Mutating a nanobody against the UPF0235 protein DRH90_22000

The target is DRH90_22000, a bacterial protein of the UPF0235 family. Its site comprises two helices, a short strand and adjoining loops, including the C-terminal tail.

Target sequence: MLKIDADKIGLKFNIYVQPRSSRNQVVGLHGDALKVKIKAPPVEGAANKMCIAVLAKALNVPKSAVEIVSGHSARTKRLLIQTARVDDTDKEIKRIKMAIRSLGSAQK

Starting nanobody: QVQLQESGGGLVQAGGSLRLSCAASGSSSIISLGGWYRQAPGKQREFVAISYEDETVYAGSVKGRFTISRDNAKNTVYLQMNSLEPEDTAVYYCNVIISHQSYWGQGTQVTVSA

The two are predicted to dock like this:
Amino acid sequence: MLKIDADKIGLKFNIYVQPRSSRNQVVGLHGDALKVKIKAPPVEGAANKMCIAVLAKALNVPKSAVEIVSGHSARTKRLLIQTARVDDTDKEIKRIKMAIRSLGSAQK
Amino acid sequence: QVQLQESGGGLVQAGGSLRLSCAASGSSSIISLGGWYRQAPGKQREFVAISYEDETVYAGSVKGRFTISRDNAKNTVYLQMNSLEPEDTAVYYCNVIISHQSYWGQGTQVTVSA
């Protein structure tokens, strides 16, 4: 089951990266992490940049809001989605959490 | 191969209403999350409304005026927009999650005249 940790700076969760794929996309779960396919080879800078881009697009946040907080050279990475909305921070956190949950859930 | 068809936009006077539709085709799976975003000229795209399972969230600027809904039989997401204001003028984008993937519509223009 996907774990999402929320605190005052944002939302944290794990991803599992499969490099050298035909498309950049979220494809479900790998254990308790979102599984993300990327086109880039398993070279840290390229892979990390592409993961950030994929997640930013999927969650509709700026790339600058997406940070890899651990696992920079590993397939399992821990991400932080920073929330910066002043008046709507509660709603932005809820929105992003719902999107992450939906990306990681089984279809009904 | 998923395709999104947005409709329902247009020009309306302040105080009026519009209903946006976003129909998904090309997948046997239903929409798990439906959402609407908007982008006014020269501004960043902003969240409007999203629906997942039994939960909904609205941006503060539209709460009480806009209602998101879904029809799973038609695989369609709706946005009912009431009491429209000139500040609601933007291109509105549907965003849906189907089978762990996020898809965006092409955008539909909504223009609210004073």

Residues are numbered sequentially along each chain, not by an antibody scheme. All structures and outcomes were computed, and none was measured in an assay.

Trial 1. With Val57Asp in CDR2, the binder's predicted hold on the target loosened. Valine had rested against target Lys91, Lys94 and Met98. Aspartate formed a salt bridge with Lys91 and kept Lys94 but lost Met98, while binder Tyr37 stopped packing on target Arg95. An exposed ion pair apparently did not repay the lost packing.

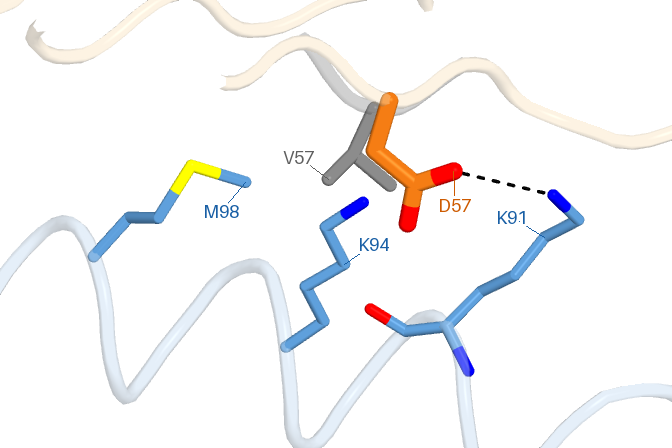
Val57Asp near target Lys91, Lys94 and Met98, with the old side chain gray, the new one orange and target residues blue. Throughout, dashed lines are the polar contacts of just the one model drawn; a bond that most other predictions lack is treated as absent in the text.

Trial 2. Glu55Val in CDR2 was predicted to be strongly unfavorable. Glutamate had lain against target Met98 and paired with Arg101. The mutant could not be placed reliably on the target, perhaps because this charged neighborhood suits an acidic side chain better than a greasy one.

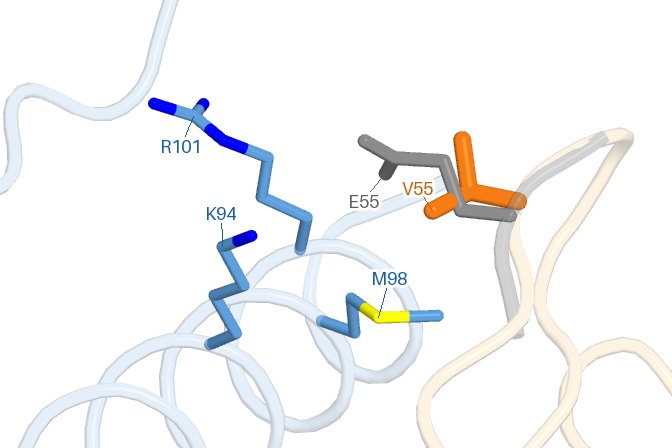
Glu55Val near target Lys94, Met98 and Arg101.

Trial 3. The sequence containing His100Gly in CDR3 bound more loosely in the model. Histidine had contacted target Val27, Gly28 and Ser105 and hydrogen-bonded to the backbone of Leu103 and Ser105. Glycine only grazed Val26, Leu103 and Ala106, and binder Tyr52 lost its bond to target Ser105. The ring probably tied the target's strand and helix end to the binder.

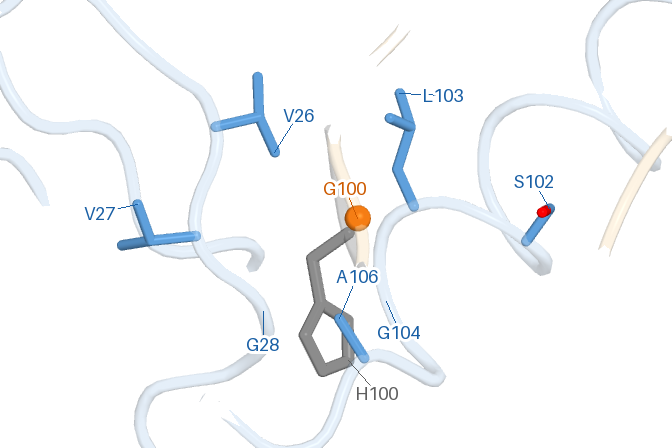
His100Gly near target Val26, Val27, Gly28, Leu103 and Ala106.

Trial 4. The Leu33Gln variant, in CDR1, was predicted to bind far less strongly than the best design so far. Leucine had nestled against target Met98, Ala99 and Ser102, whereas glutamine yielded no dependable complex. Burying a polar amide on this largely nonpolar helix face was likely costly.

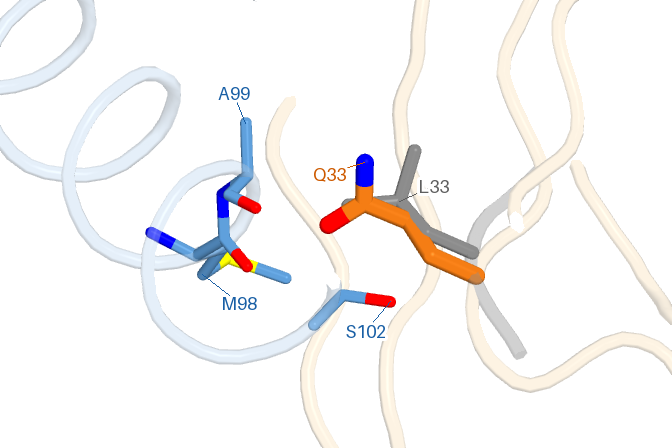
Leu33Gln near target Met98, Ala99 and Ser102.

Trial 5. His100Tyr seemed to hurt predicted binding badly. Tyrosine spread over target Val27, Gly28 and Gly104 through Gln107, bonding to the Gln107 backbone. It gave up histidine's bonds to the Leu103 and Ser105 backbone, however, suggesting that these mattered more than broad contact.

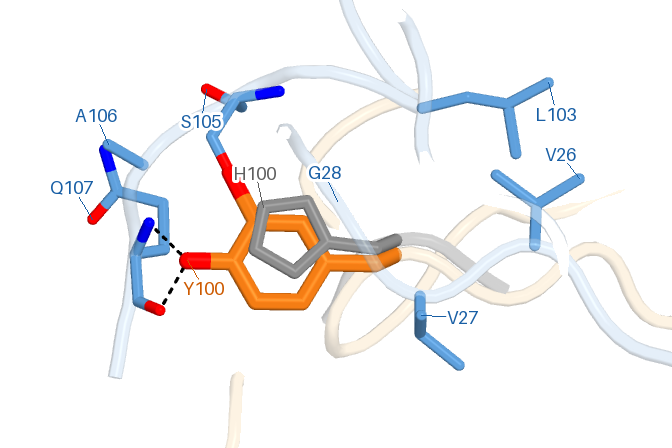
His100Tyr near target Val27, Gly28, Leu103, Ser105 and Gln107.

Trial 6. Per the model, Ile98Leu/Gln101Leu in CDR3 probably impaired recognition. Binder position 98 lost its faint touch on target Gln107, while position 101 went from skimming the strand to packing on target Gln25 and Val27. Binder His100 traded target Val27 for Ala106, and binder Tyr52 lost its bond to target Ser105. Neither mutation could be blamed individually.

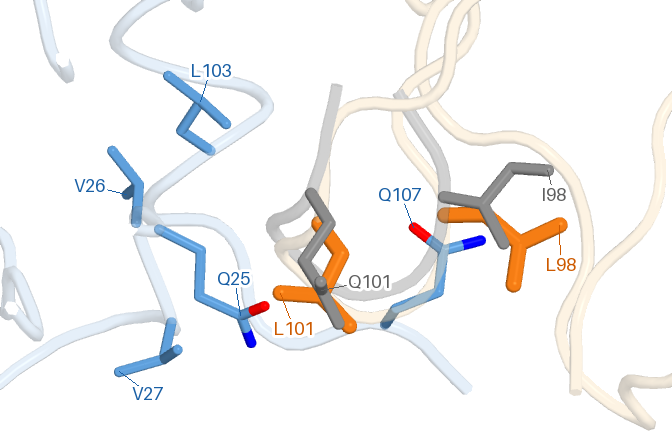
Ile98Leu/Gln101Leu near target Gln25, Val26, Val27, Leu103 and Gln107.

Trial 7. With Ser29Phe/Asp54Glu, the predicted hold tightened, and both were carried forward. In CDR1, serine had brushed target Gln107, and phenylalanine brushed Gln107 and Lys108. Position 54 in CDR2 made no lasting contact either way. These slim contacts did not explain the gain or show which mutation supplied it.

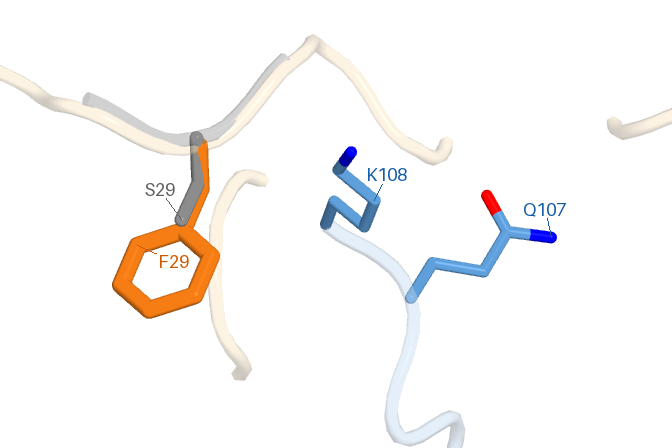
Ser29Phe near target Gln107 and Lys108.

Trial 8. Ile50Ala in CDR2 was predicted to be strongly favorable and was kept. Isoleucine had pressed against target Arg95 and Met98, whereas alanine scarcely reached Met98. Meanwhile, binder Leu33 gained a backbone hydrogen bond with target Ser102. Removing bulk may have let the helix settle better against neighboring binder residues.

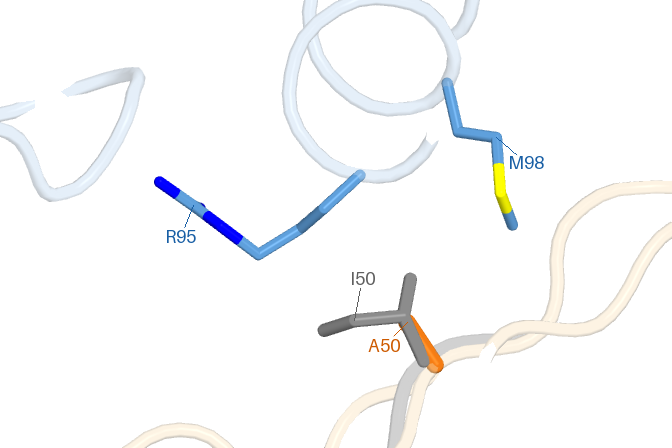
Ile50Ala near target Arg95 and Met98.

Trial 9. The sequence containing Tyr58Asn/Ile97Phe bound more loosely in the model. Position 58 in CDR2 still only grazed target Lys91, and position 97 in CDR3 still contacted target Ala99, Ser102 and Leu103. CDR1 gained contacts with the tail, but binder Leu33 stopped packing on target Ser102, and binder His100 on target Val26. The larger ring may have displaced its neighbors, though this trial could not separate the mutations.

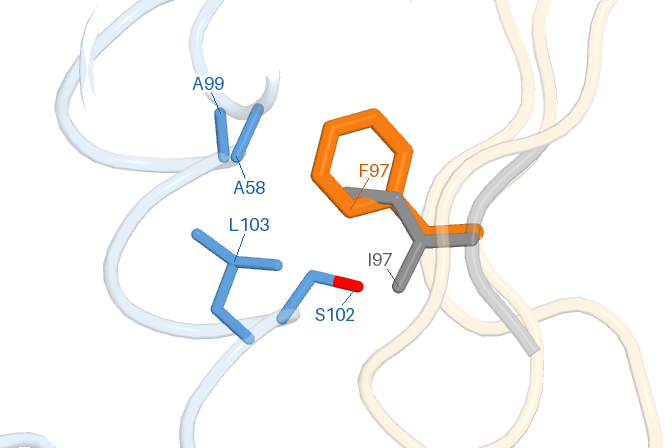
Ile97Phe near target Ala58, Ala99, Ser102 and Leu103.

Trial 10. The Tyr58Lys variant was predicted to bind about as strongly as the best design so far and was not kept. Lysine, like tyrosine, hardly reached target Lys91, which may be why the added charge mattered little. A new bond from binder Ser32 to target Ser105 brought no evident benefit.

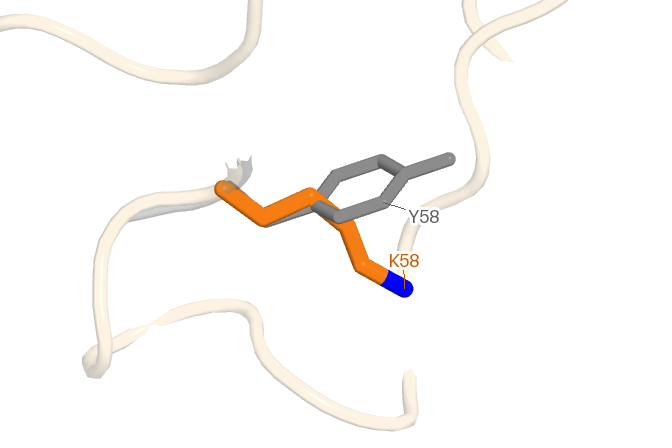
Tyr58Lys, with no target residue near enough to be drawn.

Trial 11. Tyr52Ile/Tyr58Arg in CDR2 seemed to hurt predicted binding severely. Tyr52 had covered target Met98, Arg101 and Ser102 and bonded to Ser105, while isoleucine retained only Met98 and Ser102. Arg58 remained marginal, and binder His100 lost target Val26, despite new contacts with target Asp88 and Lys94 elsewhere. Losing the Tyr52 ring and hydroxyl was the likelier cause, but was not tested alone.

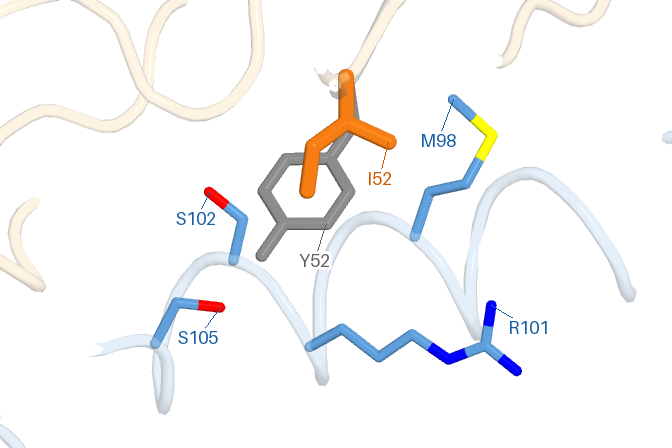
Tyr52Ile near target Met98, Arg101, Ser102 and Ser105.

Trial 12. Per the model, Tyr58Phe probably left recognition intact, and the best design so far stood. Both rings merely skimmed target Lys91, so the hydroxyl appeared dispensable. Binder Lys63 came near that same lysine without an evident penalty for the like charges.

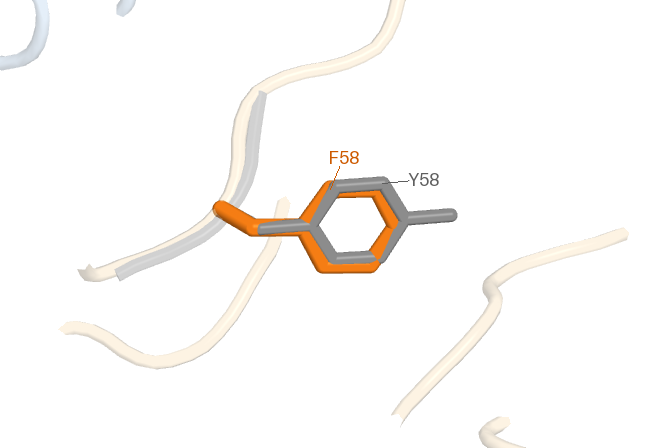
Tyr58Phe, with no target residue close enough to be shown.

Trial 13. With His100Ala, the predicted hold loosened sharply. Alanine contacted only target Leu103, giving up histidine's packing on Val26 through Gly28 and both bonds to the target backbone. Binder Leu33 also lost its bond to target Ser102, and binder Glu55 its contact with target Met98. All three replacements for histidine had removed the same two bonds, which pointed to their importance.

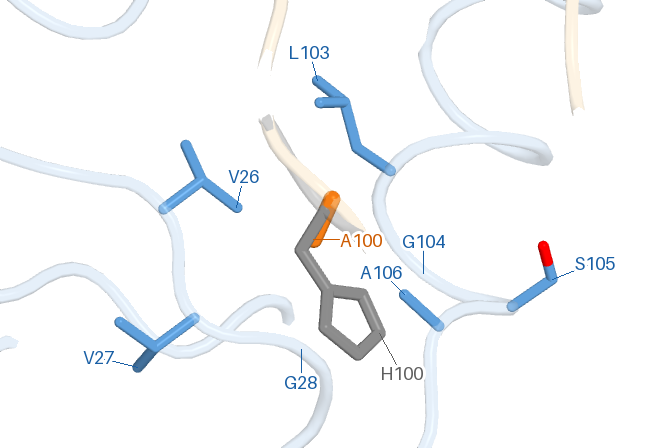
His100Ala near target Val26, Val27, Gly28, Leu103 and Ser105.

Trial 14. Ser102Asn in the binder's CDR3 was predicted to be favorable and was carried forward. Serine had scarcely met target Ala58. Asparagine packed against it and hydrogen-bonded to both its backbone and target Asn60. Binder Ile30 and Ser32 also gained bonds to target Gln107 and Ser105, respectively. The longer amide seemed to reach polar partners that serine could not.

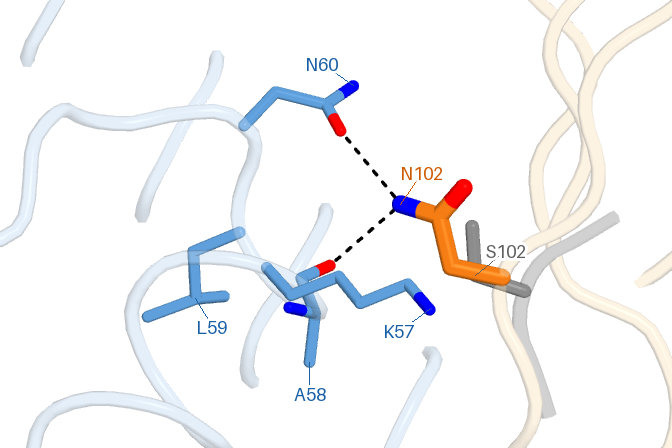
Binder Ser102Asn near target Lys57, Ala58, Leu59 and Asn60.

Trial 15. The sequence containing Glu55Asp bound with essentially unchanged tightness in the model and was not kept. Aspartate retained target Met98 but lost the salt bridge to Arg101, and binder Asn102 stopped packing on target Ala58. The bridge itself thus appeared dispensable when the side chain stayed acidic.

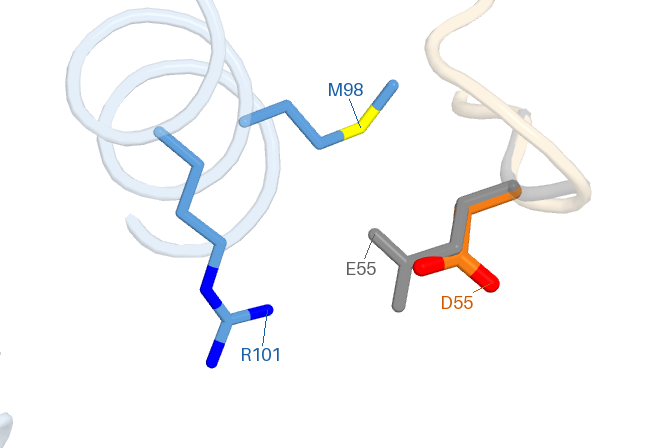
Glu55Asp near target Met98 and Arg101.

Trial 16. The Phe29Pro/Glu55Leu variant was predicted to bind far less strongly than the best design so far, and no reliable complex emerged. Phe29 had by then been lying against target Ala106, Gln107 and Lys108, and Glu55 against Met98 and Arg101. The result echoed valine at position 55, although proline may also have distorted CDR1.

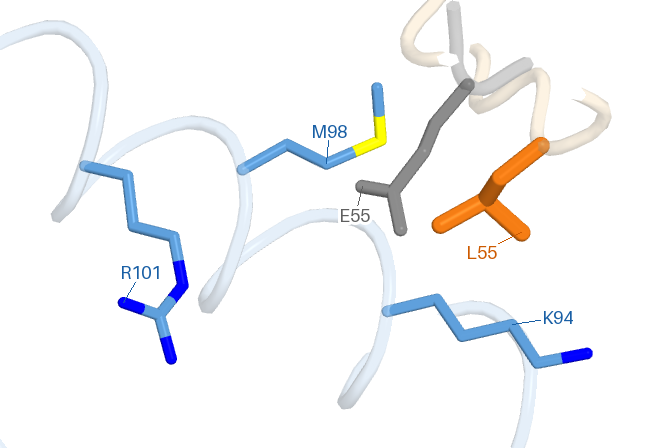
Glu55Leu near target Lys94, Met98 and Arg101.

Trial 17. Ile97Phe alone seemed to hurt predicted binding greatly. Phenylalanine met the same target residues as isoleucine, Ala99, Ser102 and Leu103, and binder Asn102 gained a bond to the target Lys57 backbone. Yet binder Ser32 and Leu33 lost bonds to target Ser105 and Ser102, respectively, and binder Tyr37 stopped packing on target Asn60. The ring was probably too bulky for this spot.

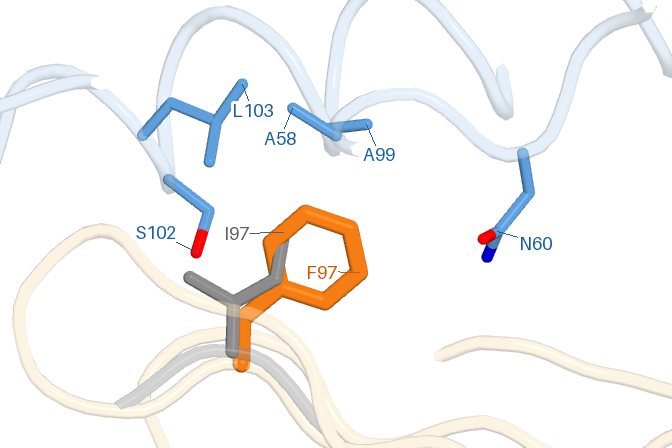
Ile97Phe near target Ala58, Asn60, Ala99, Ser102 and Leu103.

The best design overall came from trial 14 and carried Ser29Phe/Ile50Ala/Asp54Glu/Ser102Asn. It was predicted to bind far better than the starting nanobody, with a confidently modelled interface.

Final nanobody: QVQLQESGGGLVQAGGSLRLSCAASGSSFIISLGGWYRQAPGKQREFVAASYEEETVYAGSVKGRFTISRDNAKNTVYLQMNSLEPEDTAVYYCNVIISHQNYWGQGTQVTVSA

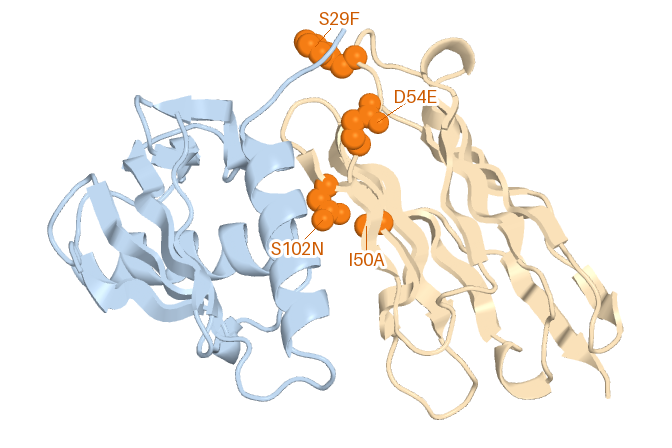
The final complex, with the target pale blue, the binder pale orange and side chains that differ from the start as orange spheres.

The predictions favor a binder that covers the target helix around Met98, Ala99 and Ser102 with well-fitted nonpolar side chains: leucine at binder position 33, valine at 57 and isoleucine at 97, with a small alanine at 50. Tyrosine at 52 probably contributes too. Around that core, they favor histidine at 100 to bond with the backbone of target Leu103 and Ser105, asparagine at 102 for target Ala58 and Asn60, and an acidic residue at 55 near target Arg101. Binder Phe29 and Glu54 helped as a pair, while position 58 tolerated lysine or phenylalanine.

The predictions argue against a polar residue at binder position 33, aspartate at 57, a greasy side chain at 55, an aromatic ring at 97, and either shrinking or enlarging His100. An added contact was no guarantee of improvement, so each mutation is best judged by what happens to the surrounding interface as well.